# A nanobody against an anti-anti-sigma factor

The nanobody covers a surface where a strand runs beside a helix in an anti-anti-sigma factor from Actinomycetes. The strand offers backbone hydrogen bonds, while strand and helix together present a hydrophobic patch bordered by polar and charged side chains.

Target sequence: METGPGTVRLHVTGDLDYETTEELVGAVRPRLTGRPAPDDLHLDFAALSTCDSTGLSGLLLIHRLAGARGTRLHLDNRPRFLERFLEITGTLEHLTAPPGEEPPGQAEDPERQPGAV

Starting nanobody: EVQLVESGGGLVQPGGSLRLSCAASGFTISNNSMAWFRQAPGKEREGVSGIDPRNGNAYYADSVKGRFTISSDNAKNTVYLQMNSLRPEDTAVYYCARVRFIFEDMSGGIPPAYWGKGTLVTVSS

Here is the predicted structure of the unmutated complex.
Amino acid sequence: METGPGTVRLHVTGDLDYETTEELVGAVRPRLTGRPAPDDLHLDFAALSTCDSTGLSGLLLIHRLAGARGTRLHLDNRPRFLERFLEITGTLEHLTAPPGEEPPGQAEDPERQPGAV
Amino acid sequence: EVQLVESGGGLVQPGGSLRLSCAASGFTISNNSMAWFRQAPGKEREGVSGIDPRNGNAYYADSVKGRFTISSDNAKNTVYLQMNSLRPEDTAVYYCARVRFIFEDMSGGIPPAYWGKGTLVTVSS
Repeated sequence: METGPGTVRLHVTGDLDYETTEELVGAVRPRLTGRPAPDDLHLDFAALSTCDSTGLSGLLLIHRLAGARGTRLHLDNRPRFLERFLEITGTLEHLTAPPGEEPPGQAEDPERQPGAV
Repeated sequence: EVQLVESGGGLVQPGGSLRLSCAASGFTISNNSMAWFRQAPGKEREGVSGIDPRNGNAYYADSVKGRFTISSDNAKNTVYLQMNSLRPEDTAVYYCARVRFIFEDMSGGIPPAYWGKGTLVTVSS
């Protein structure tokens, strides 16, 4: 059938918060779950103004959706405030790591998840 | 108060040209991502073109690349869509929008809360 589109690029402007996060996820989810799946998804944040914990949860969901299809997620042009937010919350490495590899050995002990997923 | 008013639509023969205008009020277009969408009868709205005010880059759906050009005039607070080499499949109501997200291929795309009434473009012999 059709092959993937290869690269998807989305430019994000303004706020990423409780009012807008579902809108972002809703725009992106069909591209990540449909057929064919892209090889790369770039979220360009050059015009991003704010991001709160709801926004971060949305990025983590997008990362999970991309990983399930082998799509590489790229968080391009991160403003300084976003870079710092991701560093402080300890999510930068996770969100920028290549998809499809096992997690680092110290994360959730490999024998079991705590009853979720 | 945010308002977007589209104009410039009309009847044109295949191969013809039209220029659409979108006059904005209540905000400054130079600080906002702007886009054109269209909706043909019985179809969902689809993205046509967008412009990023930060780098001035323009983005186009594959179906209109090379034929349509988006531009802006900050002094008039107006966005334009120059449509050349028009085809019957370009027949639609064209809407201007302020947007938070622009896919570079204009696929998907999520409209903002504000739409004008649109301007009808009919391409027919």

Residues are numbered sequentially along each chain, without an antibody numbering scheme. All structures and binding outcomes here come from computation, and none has been measured.

The nanobody's CDR3 loop pairs with the target's strand at Arg9, His11 and Thr13, and reaches across to the helix, from Thr20 to Arg31. CDR1 and CDR2 meet the strand and the neighbouring loop at Ala47. Each design is built on the running best and compared with it.

## The helix and the hydrophobic patch

D105E lengthens the binder's Asp105, which forms a salt bridge with the target's Arg31. The design is predicted to bind far worse. Glu105 holds no stable contact, although the binder gains a hydrogen bond to Thr13 and a salt bridge to Arg9 elsewhere. With the charge unchanged, the extra methylene probably misplaces the carboxylate.

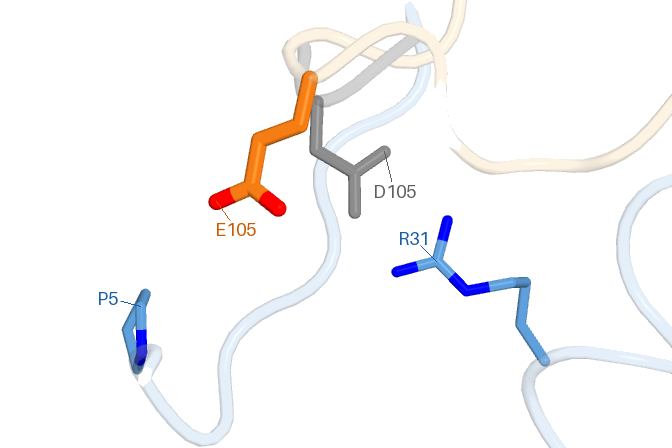
D105E near the target's Pro5 and Arg31, with the old side chain gray, the new one orange and target residues blue. Throughout, dashed lines are the polar contacts of just the one model drawn; the text follows the consensus of the predictions, so the two can differ.

F101K replaces the binder's Phe101, which lies against the target's Leu10, Val12, Glu23 and Leu24. This is predicted to weaken binding greatly. No reliable pose emerges, plausibly because burying a charge among hydrophobic side chains is costly, even with Glu23 nearby.

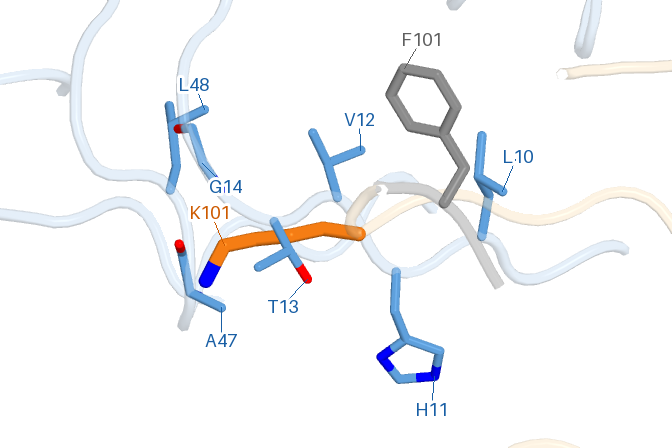
F101K laid onto the earlier pose, near the target's Leu10, His11, Val12 and Thr13.

## Along the strand and beside it

S33N changes a CDR1 serine that hydrogen-bonds to the target's Thr13. It comes out behind in the prediction. Asn33 only grazes His11 and Thr13, suggesting that the longer amide cannot reproduce the hydroxyl's bond. A new salt bridge from the binder's Glu104 to Arg9 does not compensate.

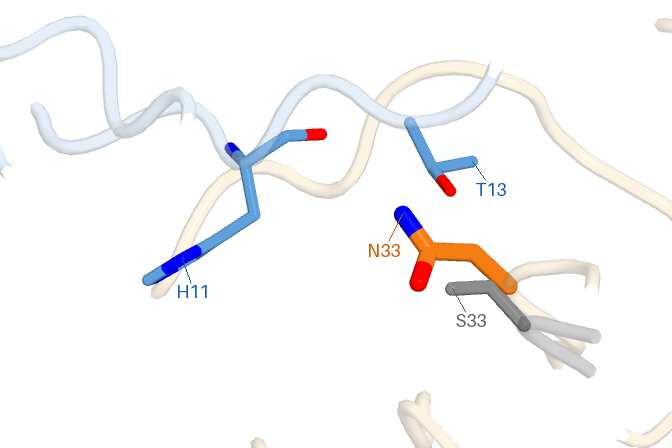
S33N beside the target's His11 and Thr13.

F101Y/F103L alters both Phe101, on the hydrophobic patch, and the binder's Phe103, which covers the target's Val8, Leu10, Ala27 and Arg31. The pair is predicted to bind much worse. Tyr101 loses Leu24 and Leu103 keeps only Leu10, though Glu104 again gains its salt bridge. Reduced packing is a likely cause, but this design cannot divide the blame.

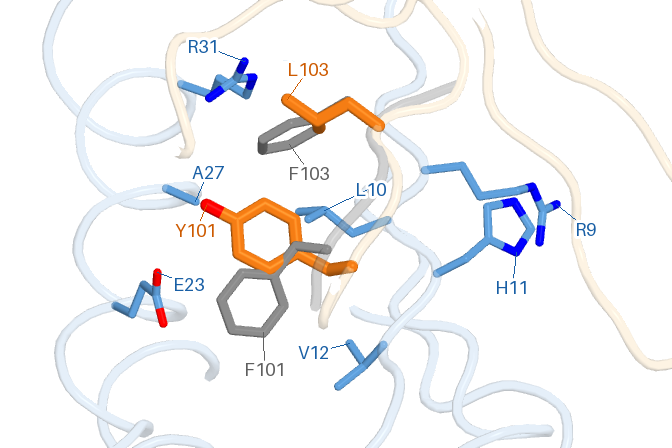
F101Y/F103L with the target's Leu10, Val12, Glu23, Ala27 and Arg31.

Y59E replaces the binder's Tyr59, which both rests against and hydrogen-bonds to the target's His11. The prediction puts it far behind. The complex has no dependable pose, perhaps because glutamate lacks the ring and reach that let tyrosine do both jobs.

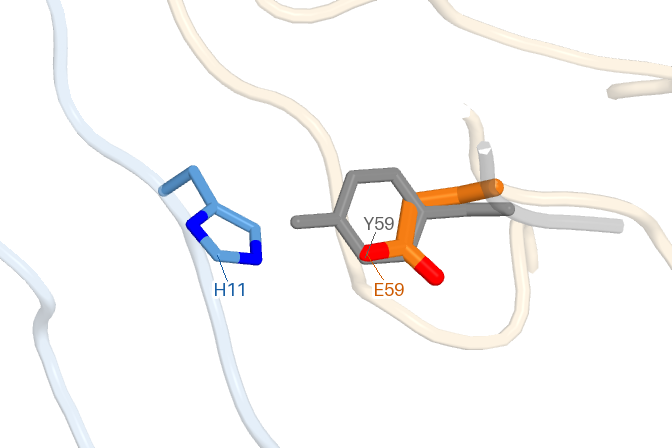
Y59E beside the target's His11.

## Between strand and helix

F101R puts arginine in place of the ring that contacts the target's Leu10, Val12, Glu23 and Leu24. Binding is predicted to be far weaker. As with lysine, the binder cannot be placed with confidence, which again suggests that the patch resists a buried charge.

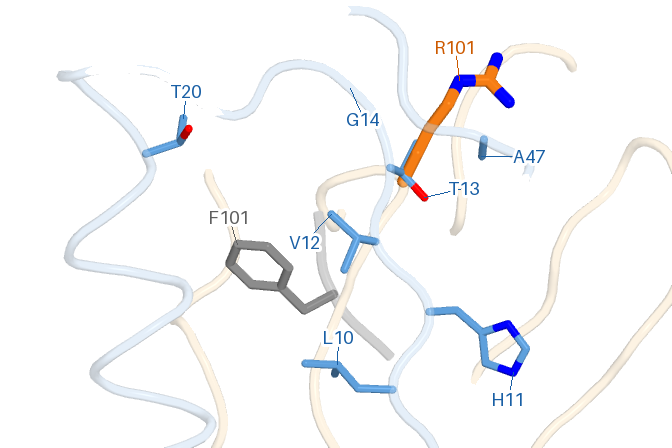
F101R laid onto the earlier pose, near the target's Leu10, Val12, Thr13 and Thr20.

F101N exchanges the same ring for a small, neutral amide. The design comes out far behind in the prediction. Its pose is also uncertain, so polarity and lost hydrophobic surface may be enough to disrupt this site without any charge.

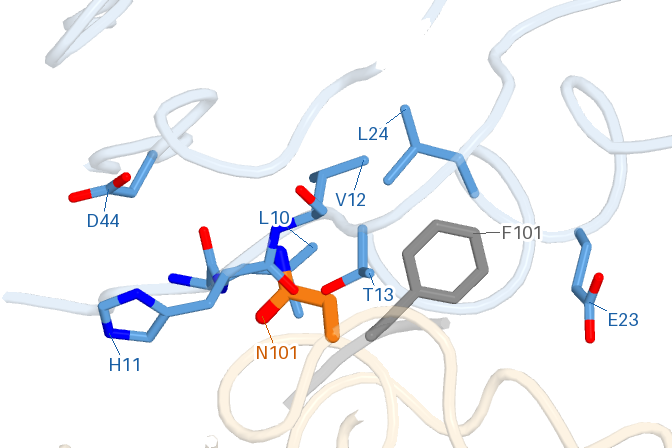
F101N laid onto the earlier pose, near the target's Leu10, Val12, Glu23 and Leu24.

F101I sets a branched aliphatic side chain where the ring meets the patch. It is predicted to bind better and becomes the running best. Ile101 touches the target's Leu10, Glu23 and Leu24 but gives up Val12. The contacts alone do not explain the gain; isoleucine may fit more comfortably, and its β-branching suits a strand-like backbone.

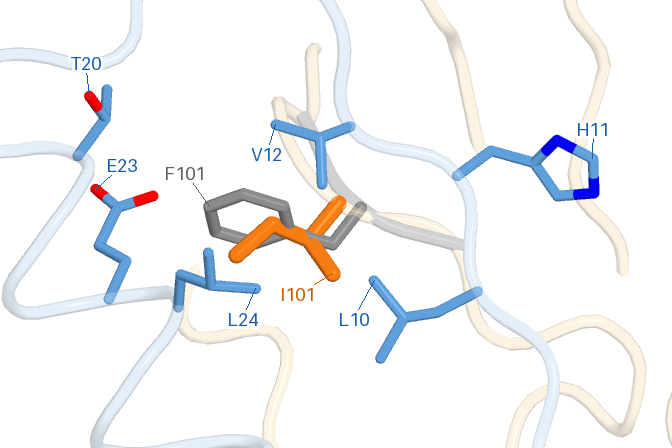
F101I among the target's Leu10, Val12, Glu23 and Leu24.

## Around the target's Thr13

R100Q changes the binder's Arg100, which hydrogen-bonds to Thr13 through its backbone and lies against Thr20 on the helix. This is predicted to weaken binding. Gln100 keeps the backbone pairing but loses another hydrogen bond to Thr13 and the Thr20 contact, while the binder's Arg54 picks up the target's Ala46. Arginine's length probably matters, as may its charge near the target's Glu23.

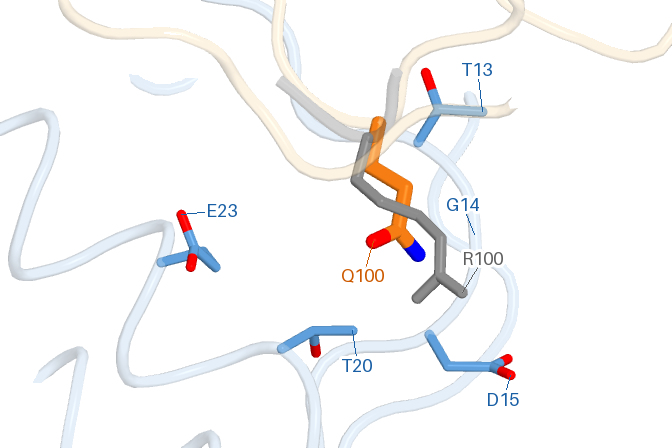
R100Q near the target's Thr13, Asp15, Thr20 and Glu23.

D52Q/P53T changes two CDR2 residues: Asp52 just brushes the target's Ala47, and Pro53 makes no lasting contact. The pair comes out ahead in the prediction, and both substitutions are carried forward. Gln52 hydrogen-bonds to Thr13, while Thr53 stays clear of the target. The new bond is an appealing explanation, but removing a charge or freeing the loop from proline could also contribute.

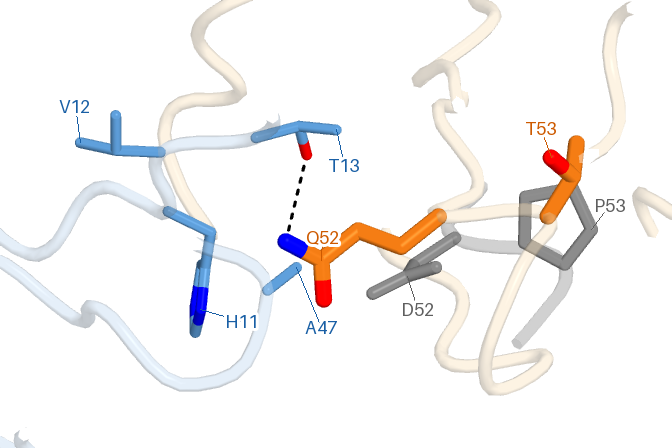
D52Q/P53T near the target's His11, Val12, Thr13 and Ala47.

## The helix face

S107G removes the side chain from a binder serine that hydrogen-bonds to the target's Arg31. Predicted binding is about the same, and the running best keeps serine. Gly107 bonds to Arg31 through its backbone, Asp105 bridges to that arginine, and Gln52 touches His11. The hydroxyl therefore seems replaceable.

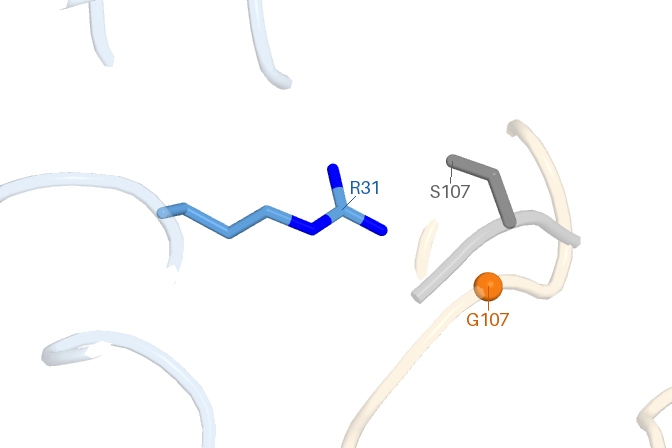
S107G beside the target's Arg31.

I101E introduces an acid where the binder's Ile101 meets the target's Leu10, Glu23 and Leu24. The design is predicted to bind far worse. Glu101 still touches both leucines but sits close to Glu23, probably adding repulsion to the cost of burying a charge.

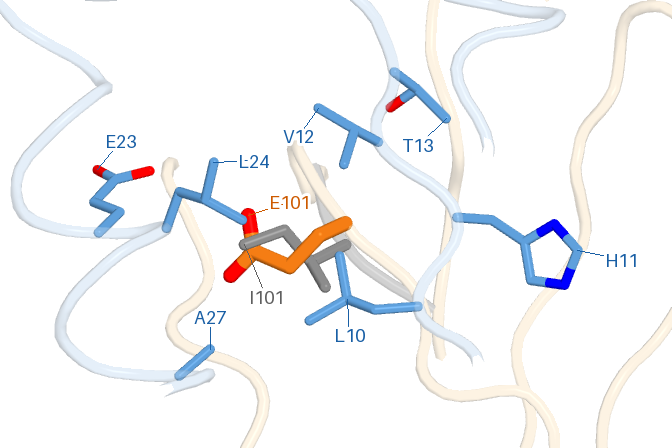
I101E among the target's Leu10, Val12, Glu23 and Leu24.

F103L, now alone, shrinks the binder's ring spanning Val8, Leu10, Ala27 and Arg31. It falls behind in the prediction. Leu103 reaches only Leu10, as in the earlier pair, so this position appears to need breadth as well as hydrophobicity.

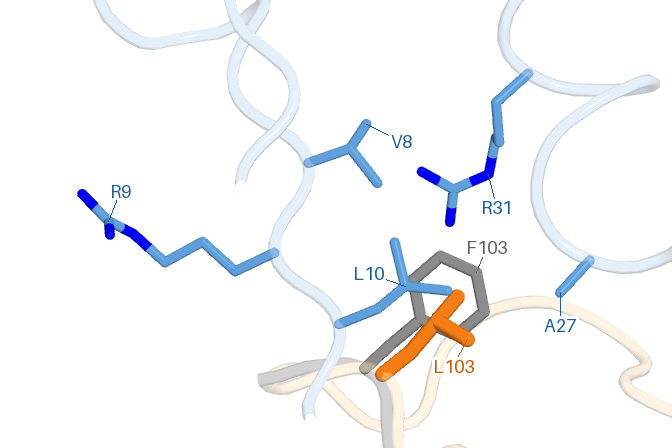
F103L with the target's Val8, Leu10, Ala27 and Arg31.

G109P replaces a CDR3 glycine that has no steady hold on the target. The substitution is predicted to strengthen binding and joins the running best. Pro109 rests on the target's Ala27, and the binder's Pro112 now meets Glu23. Proline likely adds nonpolar surface while stiffening the loop in a suitable shape.

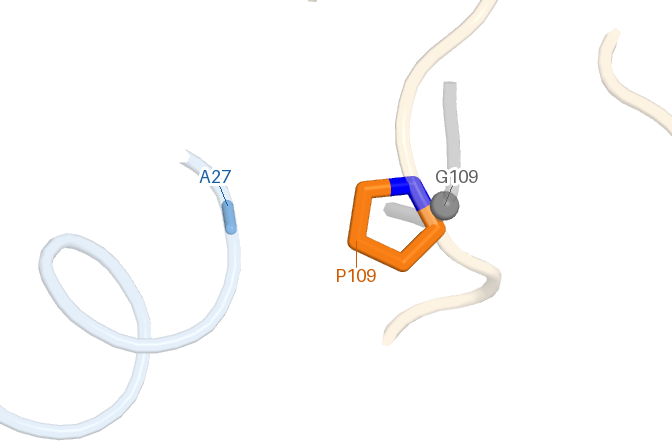
G109P beside the target's Ala27.

## The paired strands

I102T changes a binder residue whose backbone hydrogen-bonds to that of the target's His11. The prediction is essentially unchanged, and isoleucine stays. Thr102 keeps the bond, as expected when the main chain does the work. Elsewhere, Ile101 trades Leu10 for Val12, and Gln52 loses its bond to Thr13, a caution against crediting that bond alone for the CDR2 gain.

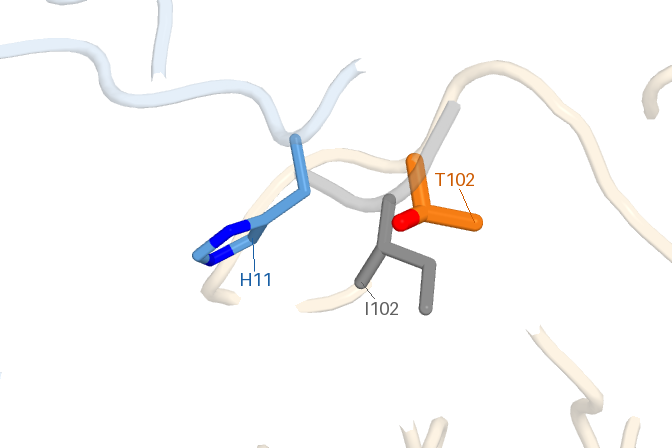
I102T beside the target's His11.

I101F restores the original ring where Ile101 touches the target's Leu10, Glu23 and Leu24. It is predicted to bind worse. Phe101 regains Val12 and the binder's Arg100 forms a salt bridge with Glu23, so added contacts do not account for the result. The preference for isoleucine holds in this altered background.

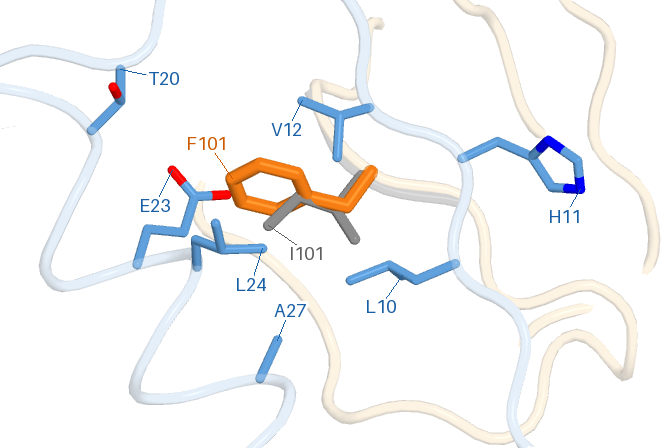
I101F among the target's Leu10, Val12, Glu23 and Leu24.

## What the target asks of a binder

The best design overall carries D52Q/P53T/F101I/G109P. It is predicted to bind far better than the starting nanobody, with a confidently modelled interface.

Final nanobody: EVQLVESGGGLVQPGGSLRLSCAASGFTISNNSMAWFRQAPGKEREGVSGIQTRNGNAYYADSVKGRFTISSDNAKNTVYLQMNSLRPEDTAVYYCARVRIIFEDMSGPIPPAYWGKGTLVTVSS

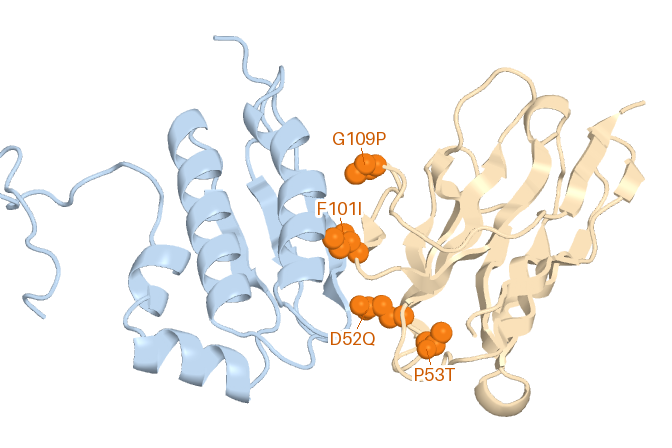
The final complex, with the target pale blue, the binder pale orange and side chains that differ from the start as orange spheres.

The predictions favor a CDR3 whose backbone at positions 100, 102 and 104 pairs with the target's Thr13, His11 and Arg9. Between strand and helix, they favor compact, hydrophobic isoleucine at binder position 101 and broad phenylalanine at 103. The long Arg100 reaches the target's Thr20, and Pro109 covers Ala27.

Along the strand, they favor the binder's small Ser33 at Thr13, aromatic Tyr59 at His11, and Gln52 together with Thr53. Position 102 tolerates threonine, and 107 tolerates glycine.

The choices to avoid are charged or small polar side chains at 101, leucine at 103, glutamine at 100, asparagine at 33, and glutamate at 59 or 105. Throughout, the predictions appear to reward fit and placement more than the sheer number of contacts.